How can a binder grip a surface where oily patches lie among charged side chains? This site on xanthine-guanine phosphoribosyltransferase from Nitrobacter hamburgensis mixes valine, methionine and proline with arginines and acidic residues. Covering nonpolar atoms is generally favorable, but taking water away from a charge is costly unless a partner replaces it.

The target sequence is: MTANTTPGKAFPVSWDQFHRDCRALTWRLNETGPFHAVVAITRGGLVPAAIVARELGVRVIDTVCIVSYDHNQKSELKVLKDISDATAKLGGGTGKGLLIVDDLVDTGATARVVRAMIPDAHFAAVYAKPLGKPLVDTFITEVSQDTWIYFPWDLDLAFAPPLRDGAA

The starting binder, a nanobody of 122 residues, is: QVQLVESGGGLVQAGGSLRLSCAASGRTSLIDIMAWFRRAPGKEREFVAAIMLRDGSTYYTDSVKGRFTISRDHAKNTVSLQMNSLRPEDTAVYYCAAVFDSPSLGRMKTSWGQGTRVTVSA

Folding the sequences together gives this model.
């Protein structure tokens, strides 16, 4: 059967590779700063935000928590936790000088919500897909829209098939 | 280039209503999100409401939920903020913002209007 009719390809990321990608992201971000605070989009943004904040010397780290829920035939996003008033003040109310960090921008739905609330912030992601790419200011690697990224924290106790014998 | 012009501000008694309008002109096809922010005397700008032009979804800050409604009209280049049950704490200059989805190197990611003043008397 043809592989062209199946879902896309796997892109597994080791801890070592992810760490290197986050450091590469930091190198690109160093040209933009300085930043007053890092804002992680939870949960995927937490690990890269910790690395990026340390490397850029940013001591203030905050979070935004956005979840999806179903409301009759529509999937909607809800902000369960916004940045603190203190962080908002550091960004002048519109996010200027704030650095948003996520691991991946896929469709861009979450990114749009965050950009509406802090539109002047710099948005960074480690990886981007075509639909999300226009919404990030800095990223390291673009992958295709149908690529499945397997982050190292998602692979802990799961069996992964060998690359050479994955189907056996 | 996008230009934004707000209108509809004024003086109103507490409990009253106002409808703000924001007209966008220029290269409006680049706009992804329309939003309202406000700045009270002595404070920073704060987010009030947004509408995603792609699918019409809306978002509000907690203090205005149930009282304010953001909508776009039939013309697609105008966004409104219906403000009901106004309180003195809503007194601010209200700004319209347009957020773009495809920034290029050196381009502005957000365009801002000049603002329209809303005063809510006790």
């Amino acid at each position: 059967m043809t592989a062209n009719t199946t879902p896309g390809k796997a892109f597994p990321v080791s801890w070592d590779q992810f760490h290197r990608d986050c450091r590469a992201l930091t190198w690109r971000l160093n040209e933009t700063g300085p930043f007053h605070a890092v804002v992680a989009i939870t949960r995927g943004g937490l690990v890269p935000a910790a690395i990026v904040a340390r490397e850029l010397g940013v001591r203030v780290i905050d979070t935004v928590c956005i979840v999806s829920y179903d409301h009759n035939q529509k999937s909607e996003l809800k902000v369960l936790k916004d940045i603190s008033d203190a962080t908002a003040k550091l960004g002048g109310g519109t996010g200027k000088g704030l650095l948003i960090v996520d691991d991946l921008v896929d469709t861009g739905a979450t990114a749009r919500v965050v950009r509406a609330m802090i539109p002047d912030a710099h948005f960074a992601a480690v990886y981007a897909k075509p639909l999300g790419k226009p919404l990030v200011d800095t990223f390291i690697t673009e992958v295709s829209q149908d690529t499945w990224i397997y982050f190292p924290w998602d692979l802990d106790l799961a069996f992964a098939p060998p690359l050479r014998d994955g189907a056996a | 280039q996008v230009q934004l012009v707000e209108s509809g501000g004024g003086l109103v008694q507490a409990g009253g209503s106002l409808r703000l309008s924001c007209a966008a002109s220029g290269r409006t096809s680049l706009i992804d999100i329309m939003a309202w922010f406000r700045r009270a005397p002595g404070k920073e700008r704060e987010f009030v409401a947004a509408i995603m032009l792609r699918d019409g979804s809306t978002y509000y800050t907690d203090s205005v939920k149930g009282r304010f409604t953001i909508s776009r009209d039939h013309a697609k280049n105008t966004v409104s903020l219906q403000m009901n049950s106004l309180r003195p704490e809503d007194t601010a200059v209200y700004y319209c913002a347009a957020v773009f989805d495809s920034p290029s190197l050196g381009r502005m990611k957000t365009s801002w209007g000049q603002g329209t003043r809303v005063t809510v008397s006790a």

Every structure here, and every gain, loss or tie, is a computational estimate rather than a measurement. Each round edits the best design so far, called the template. Residues are numbered sequentially along each chain, not by an antibody scheme.

## Round 1: Position 100

Does changing F to Y at position 100, in the binder's CDR3 loop, make binding tighter or looser? Neither; it is predicted to bind about as well. Neither ring keeps hold of the target, so the added hydroxyl has no evident partner. Elsewhere, binder F37 picks up target M117 and binder R107 reaches target D137, without clear benefit. The starting design remains the template.

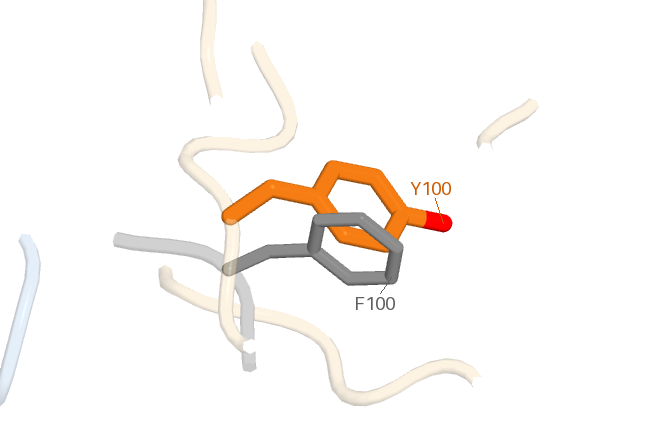
F to Y at position 100, with the old side chain gray and the new one orange; target residues, blue in these close-ups, are too distant to appear. In every panel, a dashed line is a polar contact in that particular model; the description keeps to bonds found in a majority of the models.

## Round 2: Positions 50 and 109

Would A to S at position 50, with K to Y at position 109, hurt binding? Yes, it is predicted to hurt badly. In the template, A50 in CDR2 just grazes target A116, and K109 in CDR3 has no lasting contact. The variant cannot be placed reliably on the target. A hydroxyl may be unwelcome beside that nonpolar alanine, but either edit could be responsible, and both are dropped.

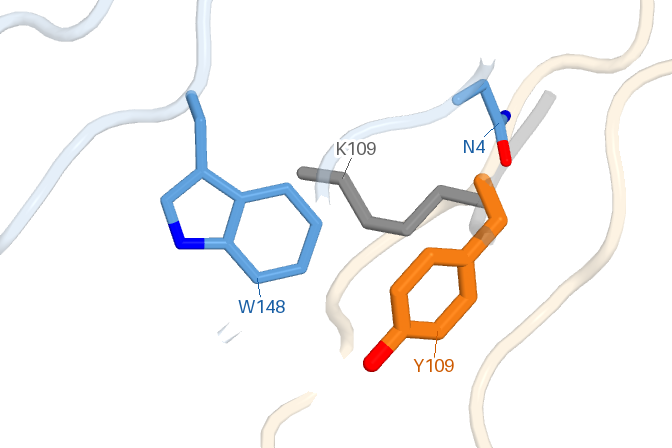
K to Y at position 109, with the old binder laid onto the new pose and target N4 and W148 drawn.

## Round 3: Position 54

What is the effect of R to I at position 54? Negative, by prediction. Binder R54, in CDR2, lies against target R112, bringing like charges together. Isoleucine keeps the contact and removes the repulsion, which sounds helpful. Yet binder Y59 trades target V113 for M117 and binder V99 loses target R115, even as binder D32 and M52 gain contacts with target R115 and A116. These shifts offer no clear cause for the loss. The template keeps R54.

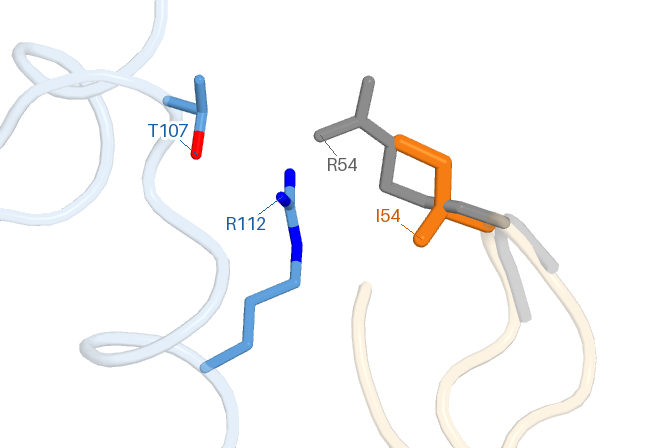
R to I at position 54, near target T107 and R112.

## Round 4: Positions 54, 57 and 102

What should we expect from R to S at position 54, S to I at position 57 and S to D at position 102? They are expected to enhance binding slightly. In CDR2, the short S54 no longer meets target R112, while I57 rests against target E76, where serine has no steady hold. Position 102, in CDR3, stays free of the target either way. Relief of repulsion or the added packing could help, but the round cannot separate them. All three edits enter the template.

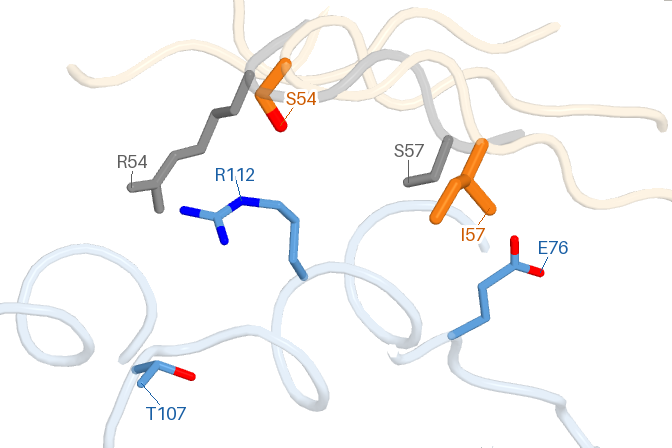
R to S at position 54 and S to I at position 57, with target E76, T107 and R112.

## Round 5: Positions 57 and 110

With I to R at position 57 and T to W at position 110, would the binder hold on more firmly? No, far less firmly in the model. The template sets I57 against target E76 and T110, in CDR3, against target P119. Arginine might seem a natural partner for glutamate, but no dependable arrangement of the complex emerges. Tryptophan may be too bulky for the threonine's place, though that edit is not tested alone. Neither is kept.

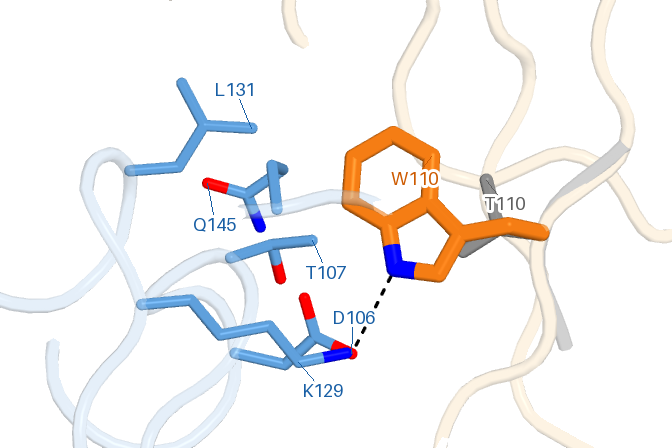
T to W at position 110, with the old binder laid onto the new pose and target D106, T107, K129, L131 and Q145 drawn.

## Round 6: Positions 52 and 54

Does M to I at position 52, with S to R at position 54, improve affinity? Yes, predicted affinity improves. Binder M52 touches target R112 and V113, whereas the shorter, branched I52 keeps only R112. The restored R54 again lies along target R112 despite their shared charge. Arginines can stack their flat ends, so packing may offset repulsion, and isoleucine has less flexibility to lose than methionine. Neither edit can claim the gain alone. Both join I57 and D102 in the template.

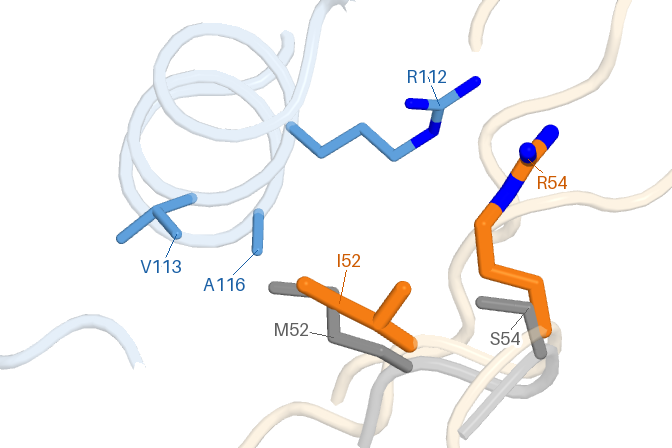
M to I at position 52 and S to R at position 54, with target R112, V113 and A116.

## Round 7: Position 99

Is binding tighter or looser after V to I at position 99? Neither; the prediction is about level. The extra carbon turns a glancing approach to target P119 into real packing. However, binder M108 loses target R115, and binder Y59 and T110 lose hydrogen bonds to the target backbone at L77 and P119. Gains and losses plausibly cancel, and the template stands.

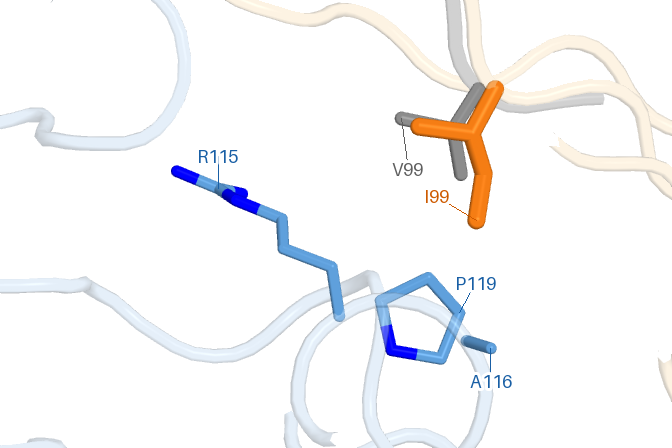
V to I at position 99, beside target R115, A116 and P119.

## Round 8: Position 107

Would R to G at position 107 hurt the binder's grip? No, the model suggests no real effect. Glycine gives up the salt bridge from this CDR3 arginine to target D137, and the backbone hydrogen bond between binder M108 and target P134 also disappears. The salt bridge may be worth little because water serves both charges nearly as well. The template retains R107.

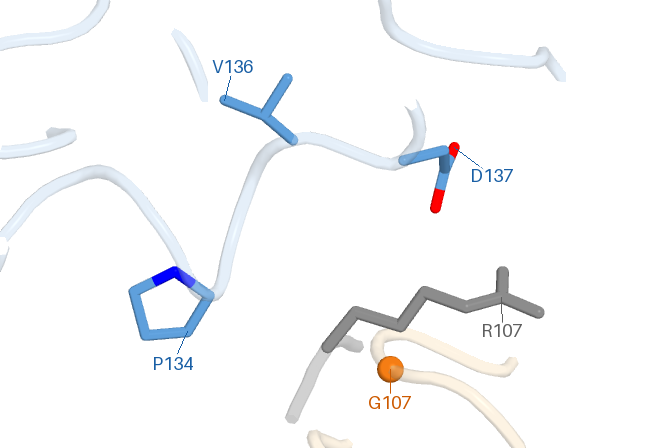
R to G at position 107, with target P134, V136 and D137.

## Round 9: Position 33

What does I to Y at position 33 do to binding? The predicted effect is negative, and strongly so. Binder I33, in CDR1, nestles against R112 and A116 on a target helix. With tyrosine there, the model finds no convincing way to dock the binder. This edit comes alone, so the loss belongs to it: the long, polar-tipped ring probably cannot fit a space suited to isoleucine. I33 stays.

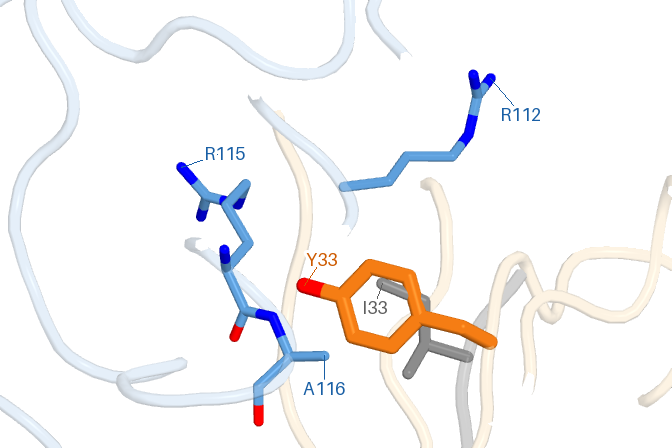
I to Y at position 33, with target R112, R115 and A116.

## Round 10: Positions 99, 107 and 108

What is the expected effect of V to I at position 99, R to T at position 107 and M to L at position 108? They are expected to diminish binding. I99 again reaches target P119, but T107 cannot form the salt bridge to target D137. L108 keeps methionine's contacts with target R115 and L135 while losing both packing and a backbone hydrogen bond at P134. Since I99 and the removal of R107 are each tolerated alone, suspicion falls on the branched leucine, although threonine or the combination could also matter. The template is unchanged.

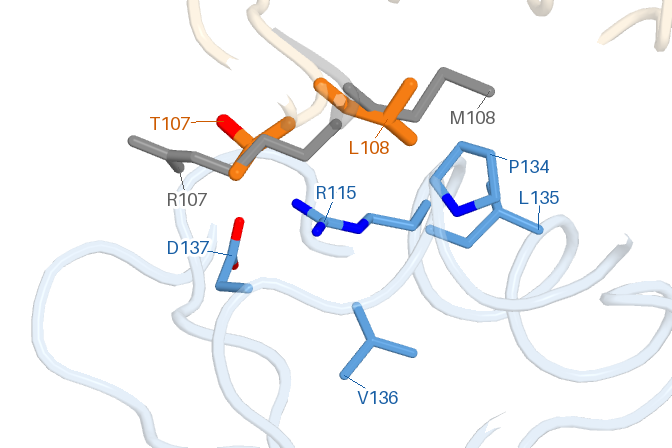
M to L at position 108 and R to T at position 107, with target R115, P134, L135, V136 and D137.

## Round 11: Position 101

Would D to Y at position 101 give a firmer hold? Yes, slightly firmer, as computed. The aspartate in CDR3 only brushes target P134, while tyrosine settles against it. Aromatic faces pair well with proline rings, which may explain the modest gain. Y101 enters the template.

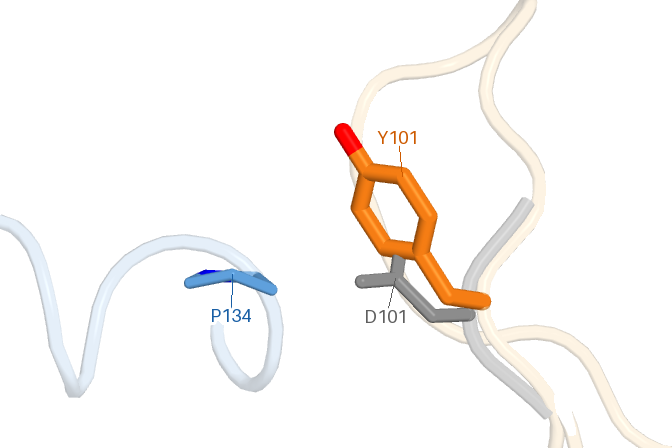
D to Y at position 101, beside target P134.

## Round 12: Positions 57, 101 and 107

Does affinity improve with I to N at position 57, Y to A at position 101 and R to L at position 107? No, predicted affinity is steady. A101 loses target P134, and L107 gives up both that proline and the salt bridge to target D137. In return, N57 meets target E76, which I57 by now only skims, and binder D55 gains a backbone hydrogen bond with target K74. Gains in CDR2 may balance losses in CDR3. None of the edits is carried forward.

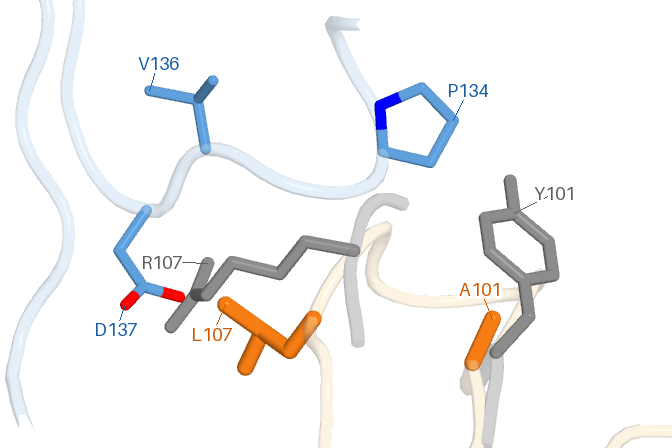
R to L at position 107 and Y to A at position 101, with target P134, V136 and D137.

## Round 13: Positions 99 and 107

Do V to I at position 99 and R to G at position 107 together tighten or loosen binding? Neither; modelled binding is much the same. I99 gains packing against target P119, while G107 lets go of target P134 and D137, and binder M108 also parts from P134. The tie agrees with what each edit does alone, and the template stays as it is.

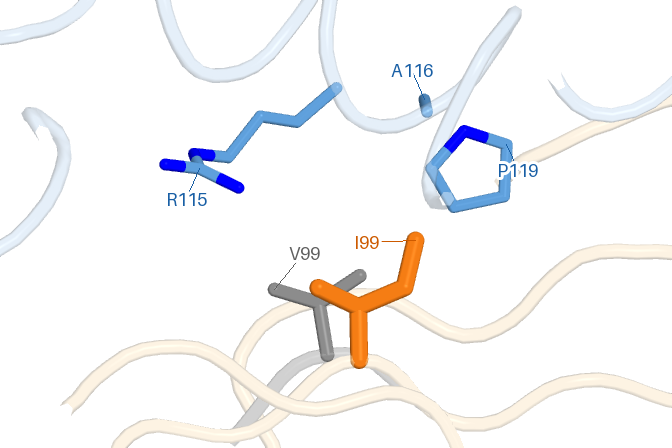
V to I at position 99, with target R115, A116 and P119.

## Round 14: Positions 50, 99 and 107

Would A to Y at position 50, V to Q at position 99 and R to W at position 107 hurt binding? Yes, a large loss is predicted. In the template, A50 sits lightly by target A116, V99 by target R115 and P119, and R107 pairs with target D137. The variant's placement is too uncertain to read contacts from. Crowding at position 50 is plausible, but so is trouble from the polar glutamine or bulky tryptophan. All three are discarded.

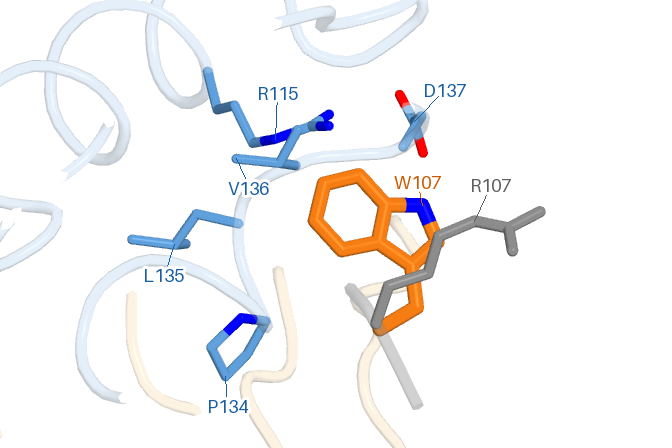
R to W at position 107, with target R115, P134, L135, V136 and D137.

## What this target asks of a binder

The best design is the template from round 11: QVQLVESGGGLVQAGGSLRLSCAASGRTSLIDIMAWFRRAPGKEREFVAAIILRDGITYYTDSVKGRFTISRDHAKNTVSLQMNSLRPEDTAVYYCAAVFYDPSLGRMKTSWGQGTRVTVSA

It carries I52, I57, Y101 and D102, with R54 restored. It is predicted to bind far better than the starting design, and its interface is modelled with confidence.

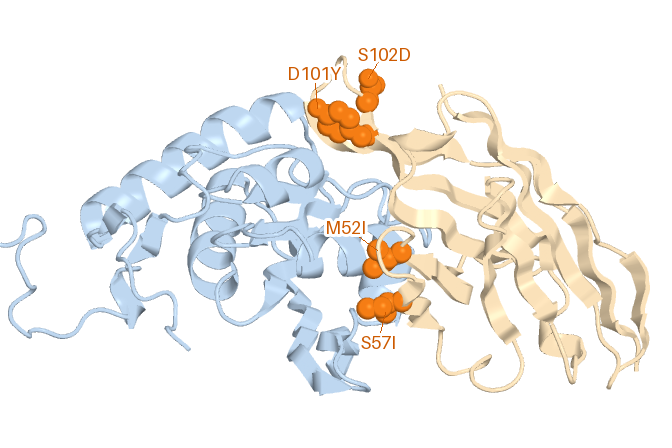
The whole final complex, with the target pale blue, the binder pale orange and side chains that differ from the start as orange spheres.

The predictions favor compact nonpolar side chains and a matching charge around target R112. Binder I33 and I52 press against it, D32 supplies a salt bridge, and R54 is accommodated despite its like charge. Further along that helix, the aromatic binder residues F47 and Y59 cover target A116, M117 and V113. The framework contributes too: F37 and W112 meet target T94 and P119, while E44 and R45 lie against target G92 and T94.

In CDR3, the predictions favor an aromatic ring at position 101 against target P134 and, less certainly, a flexible methionine at 108 and a small threonine at 110, both of which hydrogen-bond to the target backbone. The salt bridge from binder R107 appears dispensable, and position 99 accepts valine or isoleucine.

The clearest things to avoid are tyrosine at position 33 and isoleucine at 54. Replacing A50 or putting tryptophan at 110 also looks risky, though those edits appear only in combinations. Overall, the predictions favor side chains that fit closely without crowding, and an added contact alone is no promise of a gain.